# An antibody Fv against ferrous iron transport protein A

The target was ferrous iron transport protein A from Clostridia, possibly represented here by a single domain.

Target sequence: MRHIEKECTLNRLANGESGVVERIELTGRTKRRLIEMGITPGTQVYVRKRAPLGDPIEIMLRGYTLTIRGEDAMHIHVKGGDR

Starting Fv: VH: EVQLVQSGAEVKKPGASVKVSCKASGYTSDEYGIYWVRQAPGQGLEWIGEILPLLGKTNFNEKFKSRATLTVDTSTSTAYLELSSLRSEDTAVYYCARGSVFEYWGQGTLVTVSS VL: DIQMTQSPSSLSASVGDRVTITCKASQNIFNLLAWFQQKPGKAPKGLIRSAKTLLSGVPSRFSGSGSGTDFTLTISSLQPEDFATYYCQQNVNLPGTFGQGTKVEIK

Computed backbone of the complex, before any changes:
């Protein structure tokens, strides 16, 4: 039996979960800002914590921590982890 | 399907330079980071560096920073590692890989440094 | 740099055995640990990311566990094709350092 990873959006990862970015389904300045923050295809991101309403989300990547809005995270597609 | 195909084996003398290529296919190659790792004969894996084309950035293991250069030619979807001032201890198989968790690997390029 | 220490360095086991390999990090790496398999003369192949997440196409007999500094790779029923060297790697800080490897030999 072979494992198949599931895809979701970054906002759906729980605290302590991680995913690998596949694509950002946004355009323009918003997409560019996310890329400049280091959120690029192939990057593993780890969710440290989030506010009770799911916004903002604190993530770790490449040895540093970022805060991202839930409305941006819902357009960042990742290969998600197990539950 | 994502594939990474590397250039062929090289034999070099101490003090020379080598340039290993890594051609990517099956995706938009200019968006993903490319990682370089080497393995000396009978030894483990050693992280060399990464190139992040969308950010215009490279990061190196400090051990290699003064001698290593990473580039990408987007017109050919090819990444390059150049290592200068070669020594016998640089004899190794050099691998490229895609993604920060190394999901896809090239087949490896043996570089032999001998007198 | 974060040091990654594997144990044992090598082991021999029979087909069908449960095999456990450990990896210890010199500091907290959360769950940001990957496992790789490498057969002689071949490039490494990814098995697990984020400590326990199997990569696509990996057989379900492979599993990972742990968080923080102590991690384990388990092969629940060793198969002949599992003869290989296994490496862990941390993905929290650059450089992404590897463990020294564990060679698994099939009797």
């Amino acid at each position: 039996m072979r494992h198949i990873e599931k895809e979701c959006t970054l906002n759906r990862l729980a605290n302590g979960e991680s995913g690998v970015v596949e694509r950002i389904e946004l355009t323009g300045r918003t997409k560019r800002r996310l890329i400049e923050m280091g959120i690029t295809p192939g990057t593993q991101v780890y969710v440290r914590k989030r506010a009770p309403l799911g916004d903002p989300i604190e993530i770790m990547l490449r040895g540093y921590t970022l805060t991202i809005r839930g409305e941006d995270a819902m357009h960042i597609h990742v290969k998600g982890g197990d539950r | 399907e994502v594939q990474l195909v590397q250039s062929g084996a090289e034999v070099k003398k101490p003090g020379a330079s080598v340039k290993v290529s890594c051609k990517a296919s099956g995706y938009t190659s200019d968006e993903y980071g490319i990682y370089w790792v080497r393995q000396a004969p009978g030894q483990g894996l050693e992280w060399i560096g990464e190139i992040l084309p969308l950010l215009g950035k490279t990061n190196f293991n400090e051990k290699f920073k003064s001698r290593a250069t990473l580039t990408v030619d987007t017109s050919t979807s090819t990444a390059y590692l150049e290592l200068s001032s070669l020594r016998s201890e640089d004899t190794a198989v050099y691998y490229c890989a895609r993604g920060s968790v190394f999901e896809y690997w090239g087949q490896g390029t043996l570089v032999t440094v001998s007198s | 740099d974060i040091q990654m220490t594997q144990s044992p360095s090598s082991l021999s086991a029979s087909v069908g055995d449960r095999v456990t390999i450990t990896c210890k990090a010199s500091q907290n790496i959360f769950n940001l640990l990957a496992w790789f398999q490498q057969k002689p003369g071949k490039a490494p192949k990814g098995l697990i990311r984020s400590a326990k997440t199997l990569l696509s196409g990996v057989p379900s007999r492979f599993s990972g566990s742990g968080s923080g500094t102590d991690f384990t790779l388990t092969i629940s029923s060793l198969q002949p094709e599992d003869f290989a060297t296994y490496y862990c790697q941390q993905n929290v800080n650059l450089p992404g350092t590897f463990g020294q490897g564990t060679k698994v030999e099939i009797k």

The site ran from a helix bearing Lys31, Ile35 and Glu36, across the Thr40–Pro41 loop, to a strand surface that included Ser18, Val20, Gln44, Tyr46 and Met60. Loops carrying Arg62 and Lys79 to Asp82 bordered it.

All structures and binding outcomes here came from computational prediction, and none was measured. Binder residues are marked HC (heavy chain) or LC (light chain) and numbered sequentially along each chain, while unmarked residues belong to the target. Each design was built on and compared with the parent, the best design up to that point.

## CDR-L2 and CDR-H3 around Gln44

LC S50E ranked far lower than the starting Fv. LC Ser50, in CDR-L2, had hydrogen-bonded to Ser18 and Gln44. The glutamate design could not be placed reliably on the target, so its contacts were unknown, but the longer side chain may not have fitted where serine did.

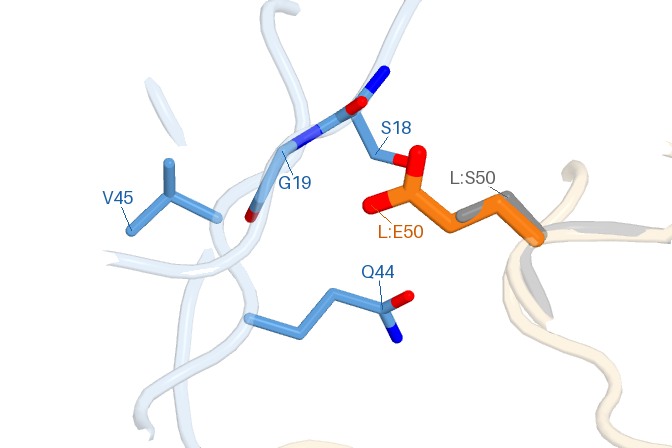
LC S50E laid onto the parent's pose near Ser18 and Gln44, with the old side chain gray, the new one orange and target residues blue. Only one of the repeated predictions is pictured each time, with dashes for its possible hydrogen bonds; the text goes by what most predictions agree on, which may be fewer bonds.

HC S100D was predicted to improve binding, and this design became the parent. The CDR-H3 serine had hydrogen-bonded to the backbone of Gly42 and Gln44. Aspartate kept bonds to both, packed along Gly42, Thr43 and Gln44, and formed a salt bridge with Arg62. A short carboxylate probably suited this spot because it could reach both the strand and the nearby positive charge.

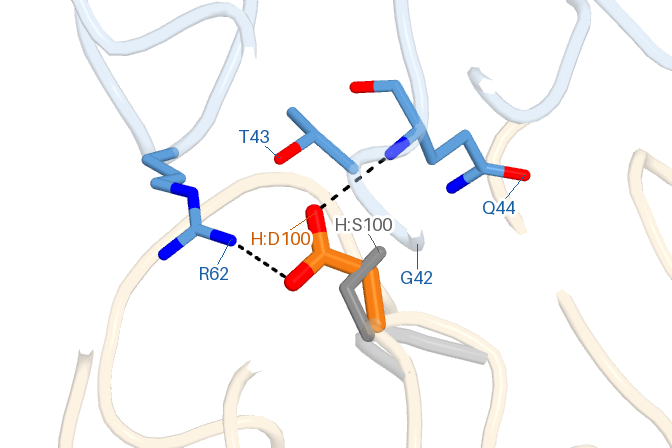
HC S100D with Gly42, Thr43, Gln44 and Arg62.

With HC D100T, the modelled interaction got weaker. Threonine still bonded to the strand backbone and touched Thr43, but the salt bridge and the remaining packing disappeared, which plausibly explained the decline. HC Asp100 stayed.

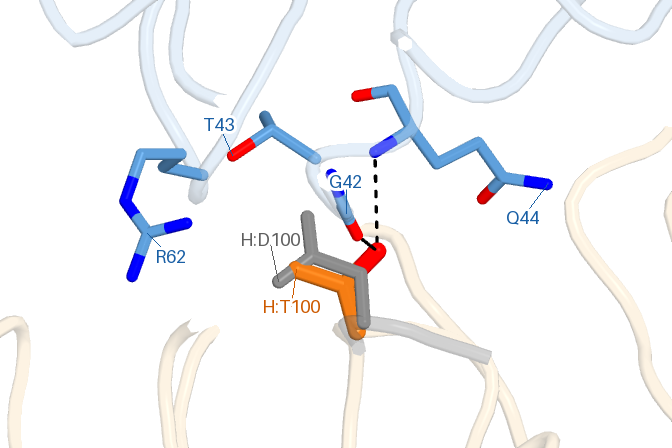
HC D100T beside Gly42, Thr43, Gln44 and Arg62.

## The Arg62 loop and the Tyr46–Met60 surface

HC G33Y with LC V92A ranked higher, and both were carried forward. In CDR-H1, a glycine that had only grazed Pro41 became a tyrosine lying against Arg62. In CDR-L3, alanine lost valine's backbone hydrogen bond with Gly63 and made little contact. Elsewhere, HC Glu31 gained a salt bridge with Lys31, and HC Leu52 moved from Arg62 to Thr40. An aromatic ring is a good partner for arginine, though neither substitution was tested alone.

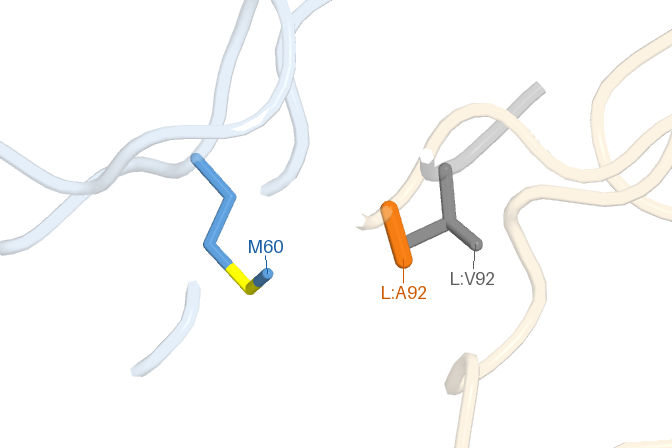
LC V92A next to Met60.

The pair LC N31Y and LC A92Y was expected to reduce affinity sharply. LC Tyr31, in CDR-L1, rested on Tyr46 as asparagine had, and LC Tyr92 reached Met60. However, LC Phe30 lost contact with Tyr46 and LC Leu94 with Arg62. The added rings may have displaced useful neighbors, and the design was dropped.

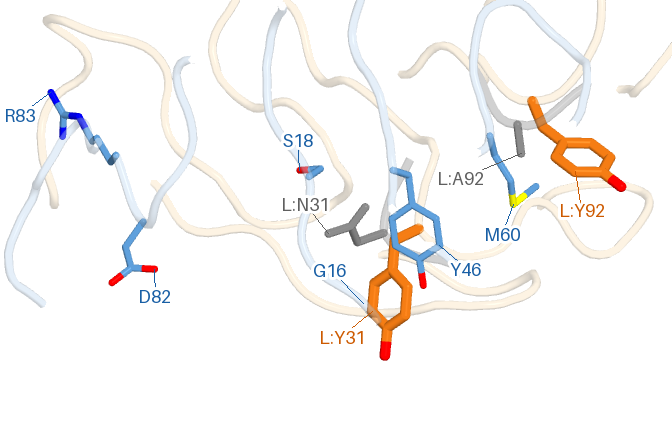
LC N31Y and LC A92Y with target residues including Ser18, Tyr46 and Met60.

HC L54N with LC F30I also ranked far below the parent. HC Leu54, in CDR-H2, had packed against Ile35, which the polar asparagine hardly reached. LC Ile30 kept phenylalanine's contacts with Tyr46 and Met60 but not Arg48. HC Asp100 gained a salt bridge with Lys79 while losing its backbone bond to Gly42, suggesting a shifted pose. Lost hydrophobic cover on the helix was one possible cause.

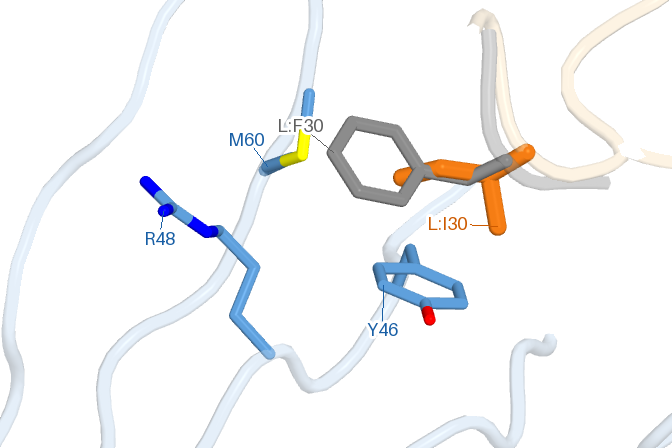
LC F30I against Tyr46, Arg48 and Met60.

Combining HC D100L and LC F30E left predicted binding about the same, so the parent was kept. Leucine gave up aspartate's strand hydrogen bonds and packed on Val20 instead. Glutamate lost the Arg48 contact but still lay against Tyr46 and Met60, adding a hydrogen bond to Tyr46. The new contacts may have offset the losses, and neither parent residue appeared indispensable.

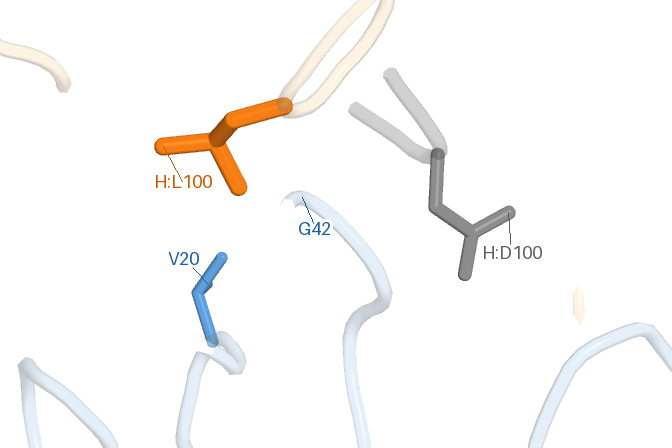
HC D100L near Val20 and Gly42, with the old binder laid onto the new pose.

## Behind and around the central loops

HC F102L with LC L55Q strengthened the modelled interaction and gave the next parent. Neither position, in CDR-H3 and CDR-L2 respectively, touched the target consistently before or after. LC Asn91 gained a hydrogen bond to Gln44, while HC Lys57 lost one to the Glu36 backbone and LC Leu32 left Met60. Direct contacts did not explain the gain, which may have come from a change in how the loops sat.

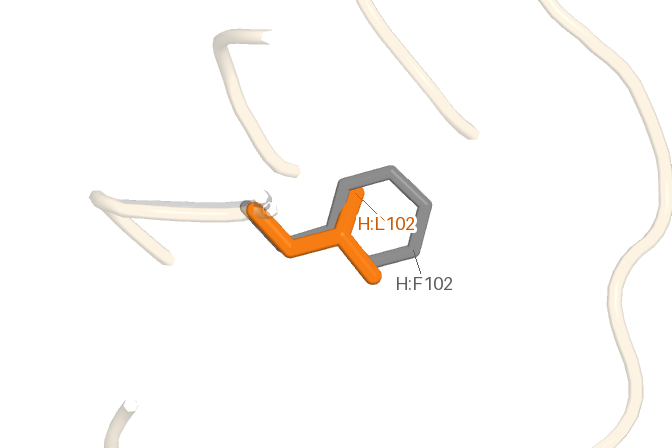
HC F102L, with no target residue close enough to be drawn.

HC Y33R plus LC L94Y was predicted to impair binding. The arginine hydrogen-bonded to Thr40, Thr43 and the Gly38 backbone, but put a positive charge beside Arg62, where tyrosine had been neutral. LC Tyr94, in CDR-L3, kept leucine's packing on Arg62 and added a hydrogen bond, and HC Glu50 formed a salt bridge there. Repulsion may have outweighed these additions, and neither substitution was kept.

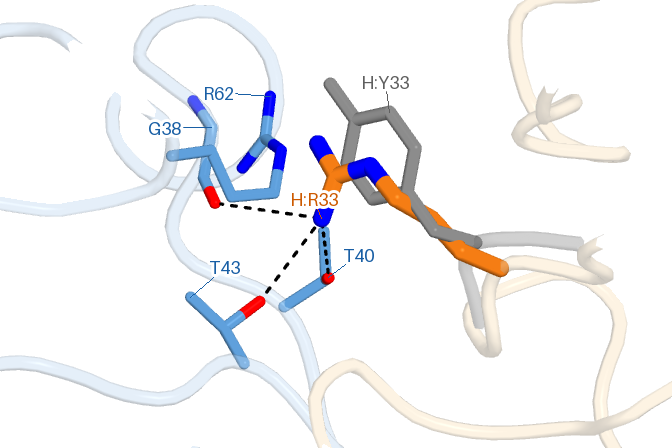
HC Y33R among Gly38, Thr40, Thr43 and Arg62.

A large drop in rank followed HC L52R with LC R49K. HC Leu52, in CDR-H2, had covered Thr40, while LC Arg49, a framework residue, had packed on Val20 and bonded to the backbone of Lys79 and Gly80. No trustworthy pose emerged. Either an extra charge near Arg62 or the loss of arginine's branched hydrogen-bonding group could have been responsible.

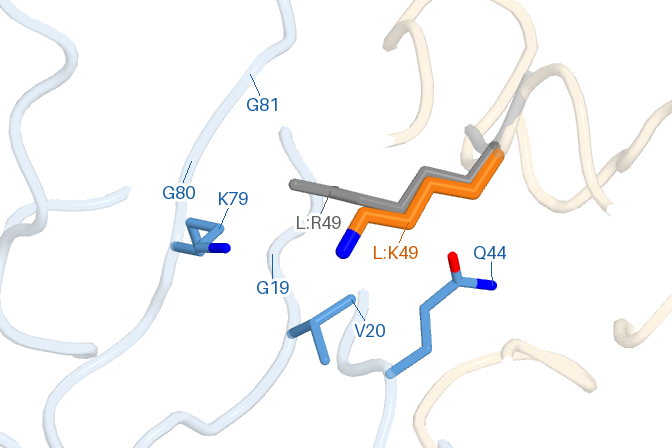
LC R49K laid onto the parent's pose near Val20, Gln44, Lys79 and Gly80.

## The central strand and its flanks

HC D100S with LC S50D ranked about level with the parent, which remained in place. Serine kept the strand hydrogen bonds but lost the salt bridge, and HC Glu50 and HC Tyr35 engaged Arg62 instead. LC Asp50 preserved the bonds to Ser18 and Gln44. Its tolerance here suggested that glutamate's earlier difficulty was length more than charge.

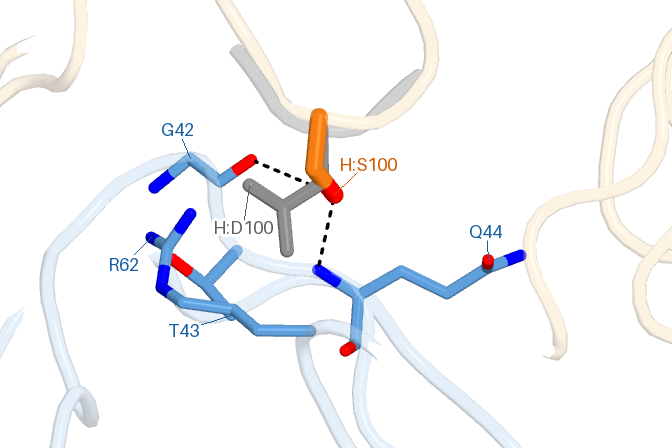
HC D100S with Gly42, Thr43, Gln44 and Arg62.

The modelled interaction weakened with HC Y33A and HC D100T. Alanine only brushed Pro41 and Arg62, and threonine held the strand without a salt bridge. HC Glu50, HC Tyr35 and HC Leu52 picked up contacts with Arg62, but apparently could not replace both the ring and the carboxylate. The result agreed with the earlier threonine design.

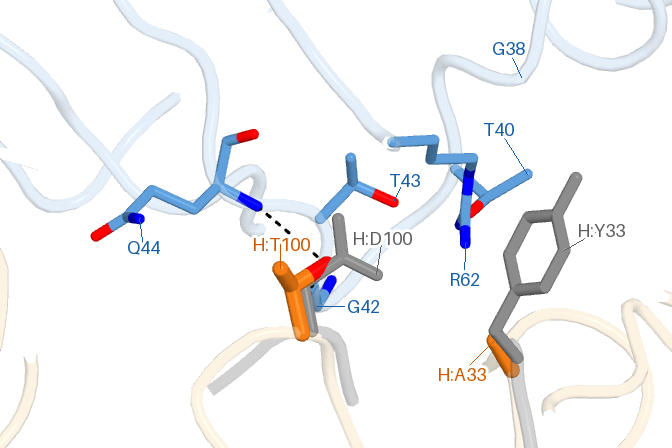
HC Y33A and HC D100T near Thr40, Gly42, Gln44 and Arg62.

LC F30L with LC S50K was predicted to impair binding severely. Leucine touched Tyr46 and Met60 as phenylalanine had. Lysine lost the Gln44 hydrogen bond, reaching instead to the backbone of Ser18 and Gly80 and forming a salt bridge with Asp82. This again fitted a preference for a short side chain at LC position 50, although the leucine may have contributed.

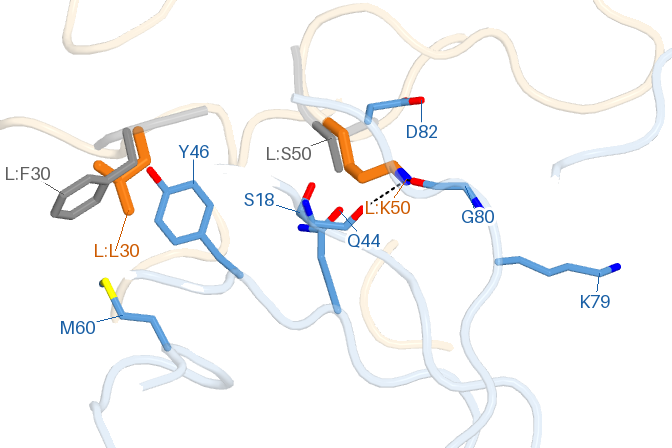
LC F30L and LC S50K with Ser18, Gln44, Tyr46, Met60 and Asp82.

HC L55F with HC D100Y ranked lower. In CDR-H2, phenylalanine met Ile35 and Glu36 just as leucine had. Tyrosine kept the backbone bond with Gly42 and packed on Thr43, Gln44 and Arg62, but lost the salt bridge and the bond to the Gln44 backbone. The extra bulk apparently did not repay those losses.

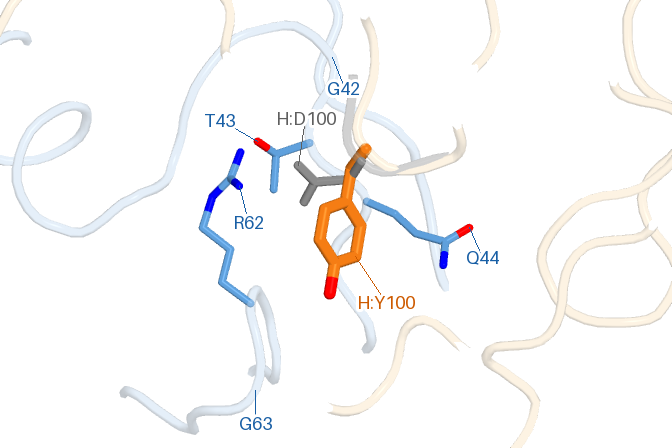
HC D100Y alongside Gly42, Thr43, Gln44 and Arg62.

LC T53V made no appreciable difference to expected affinity and was not adopted. The CDR-L2 threonine's hydrogen bond to Asp82 gave way to valine packing on Gly81, suggesting that this peripheral bond mattered little.

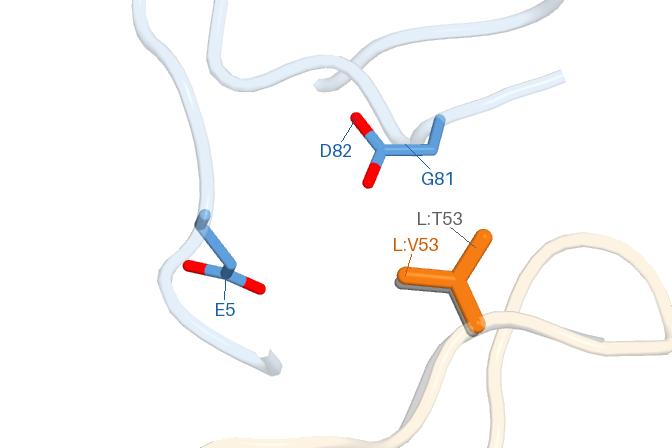
LC T53V near Glu5, Gly81 and Asp82.

## What the predictions favored

The best design carried HC G33Y, S100D and F102L with LC L55Q and V92A. It ranked far higher than the starting Fv, and its interface was modelled with confidence.

Final Fv: VH: EVQLVQSGAEVKKPGASVKVSCKASGYTSDEYYIYWVRQAPGQGLEWIGEILPLLGKTNFNEKFKSRATLTVDTSTSTAYLELSSLRSEDTAVYYCARGDVLEYWGQGTLVTVSS VL: DIQMTQSPSSLSASVGDRVTITCKASQNIFNLLAWFQQKPGKAPKGLIRSAKTLQSGVPSRFSGSGSGTDFTLTISSLQPEDFATYYCQQNANLPGTFGQGTKVEIK

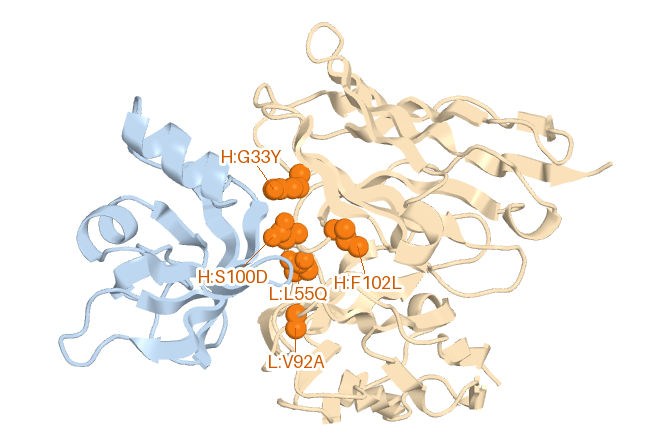
The final complex, with the target pale blue, the binder pale orange and side chains that differ from the start as orange spheres.

At the center, the predictions favored short polar side chains around Gln44. Aspartate at HC 100 bonded to the strand and paired with Arg62, outranking serine and threonine in single substitutions, although serine and leucine were tolerated alongside other changes. LC 50 suited serine and accepted aspartate in a paired design, whereas designs with the longer glutamate or lysine ranked far lower.

Evidence for the flanks came from paired substitutions and was less certain. It favored tyrosine at HC 33 against Arg62, leucines at HC 52, 54 and 55 over Thr40 and the Ile35 helix, and LC Arg49 against the Lys79–Gly80 backbone. LC Phe30 covered Tyr46 and Met60, with glutamate a possible alternative. HC Leu102 and LC Gln55 were favored together despite lying outside the contact surface.

The predictions argued against adding positive charge near Arg62, lengthening LC 50, and placing tyrosines at LC 31 and 92 together. New hydrogen bonds or salt bridges were not enough on their own to raise a design's rank.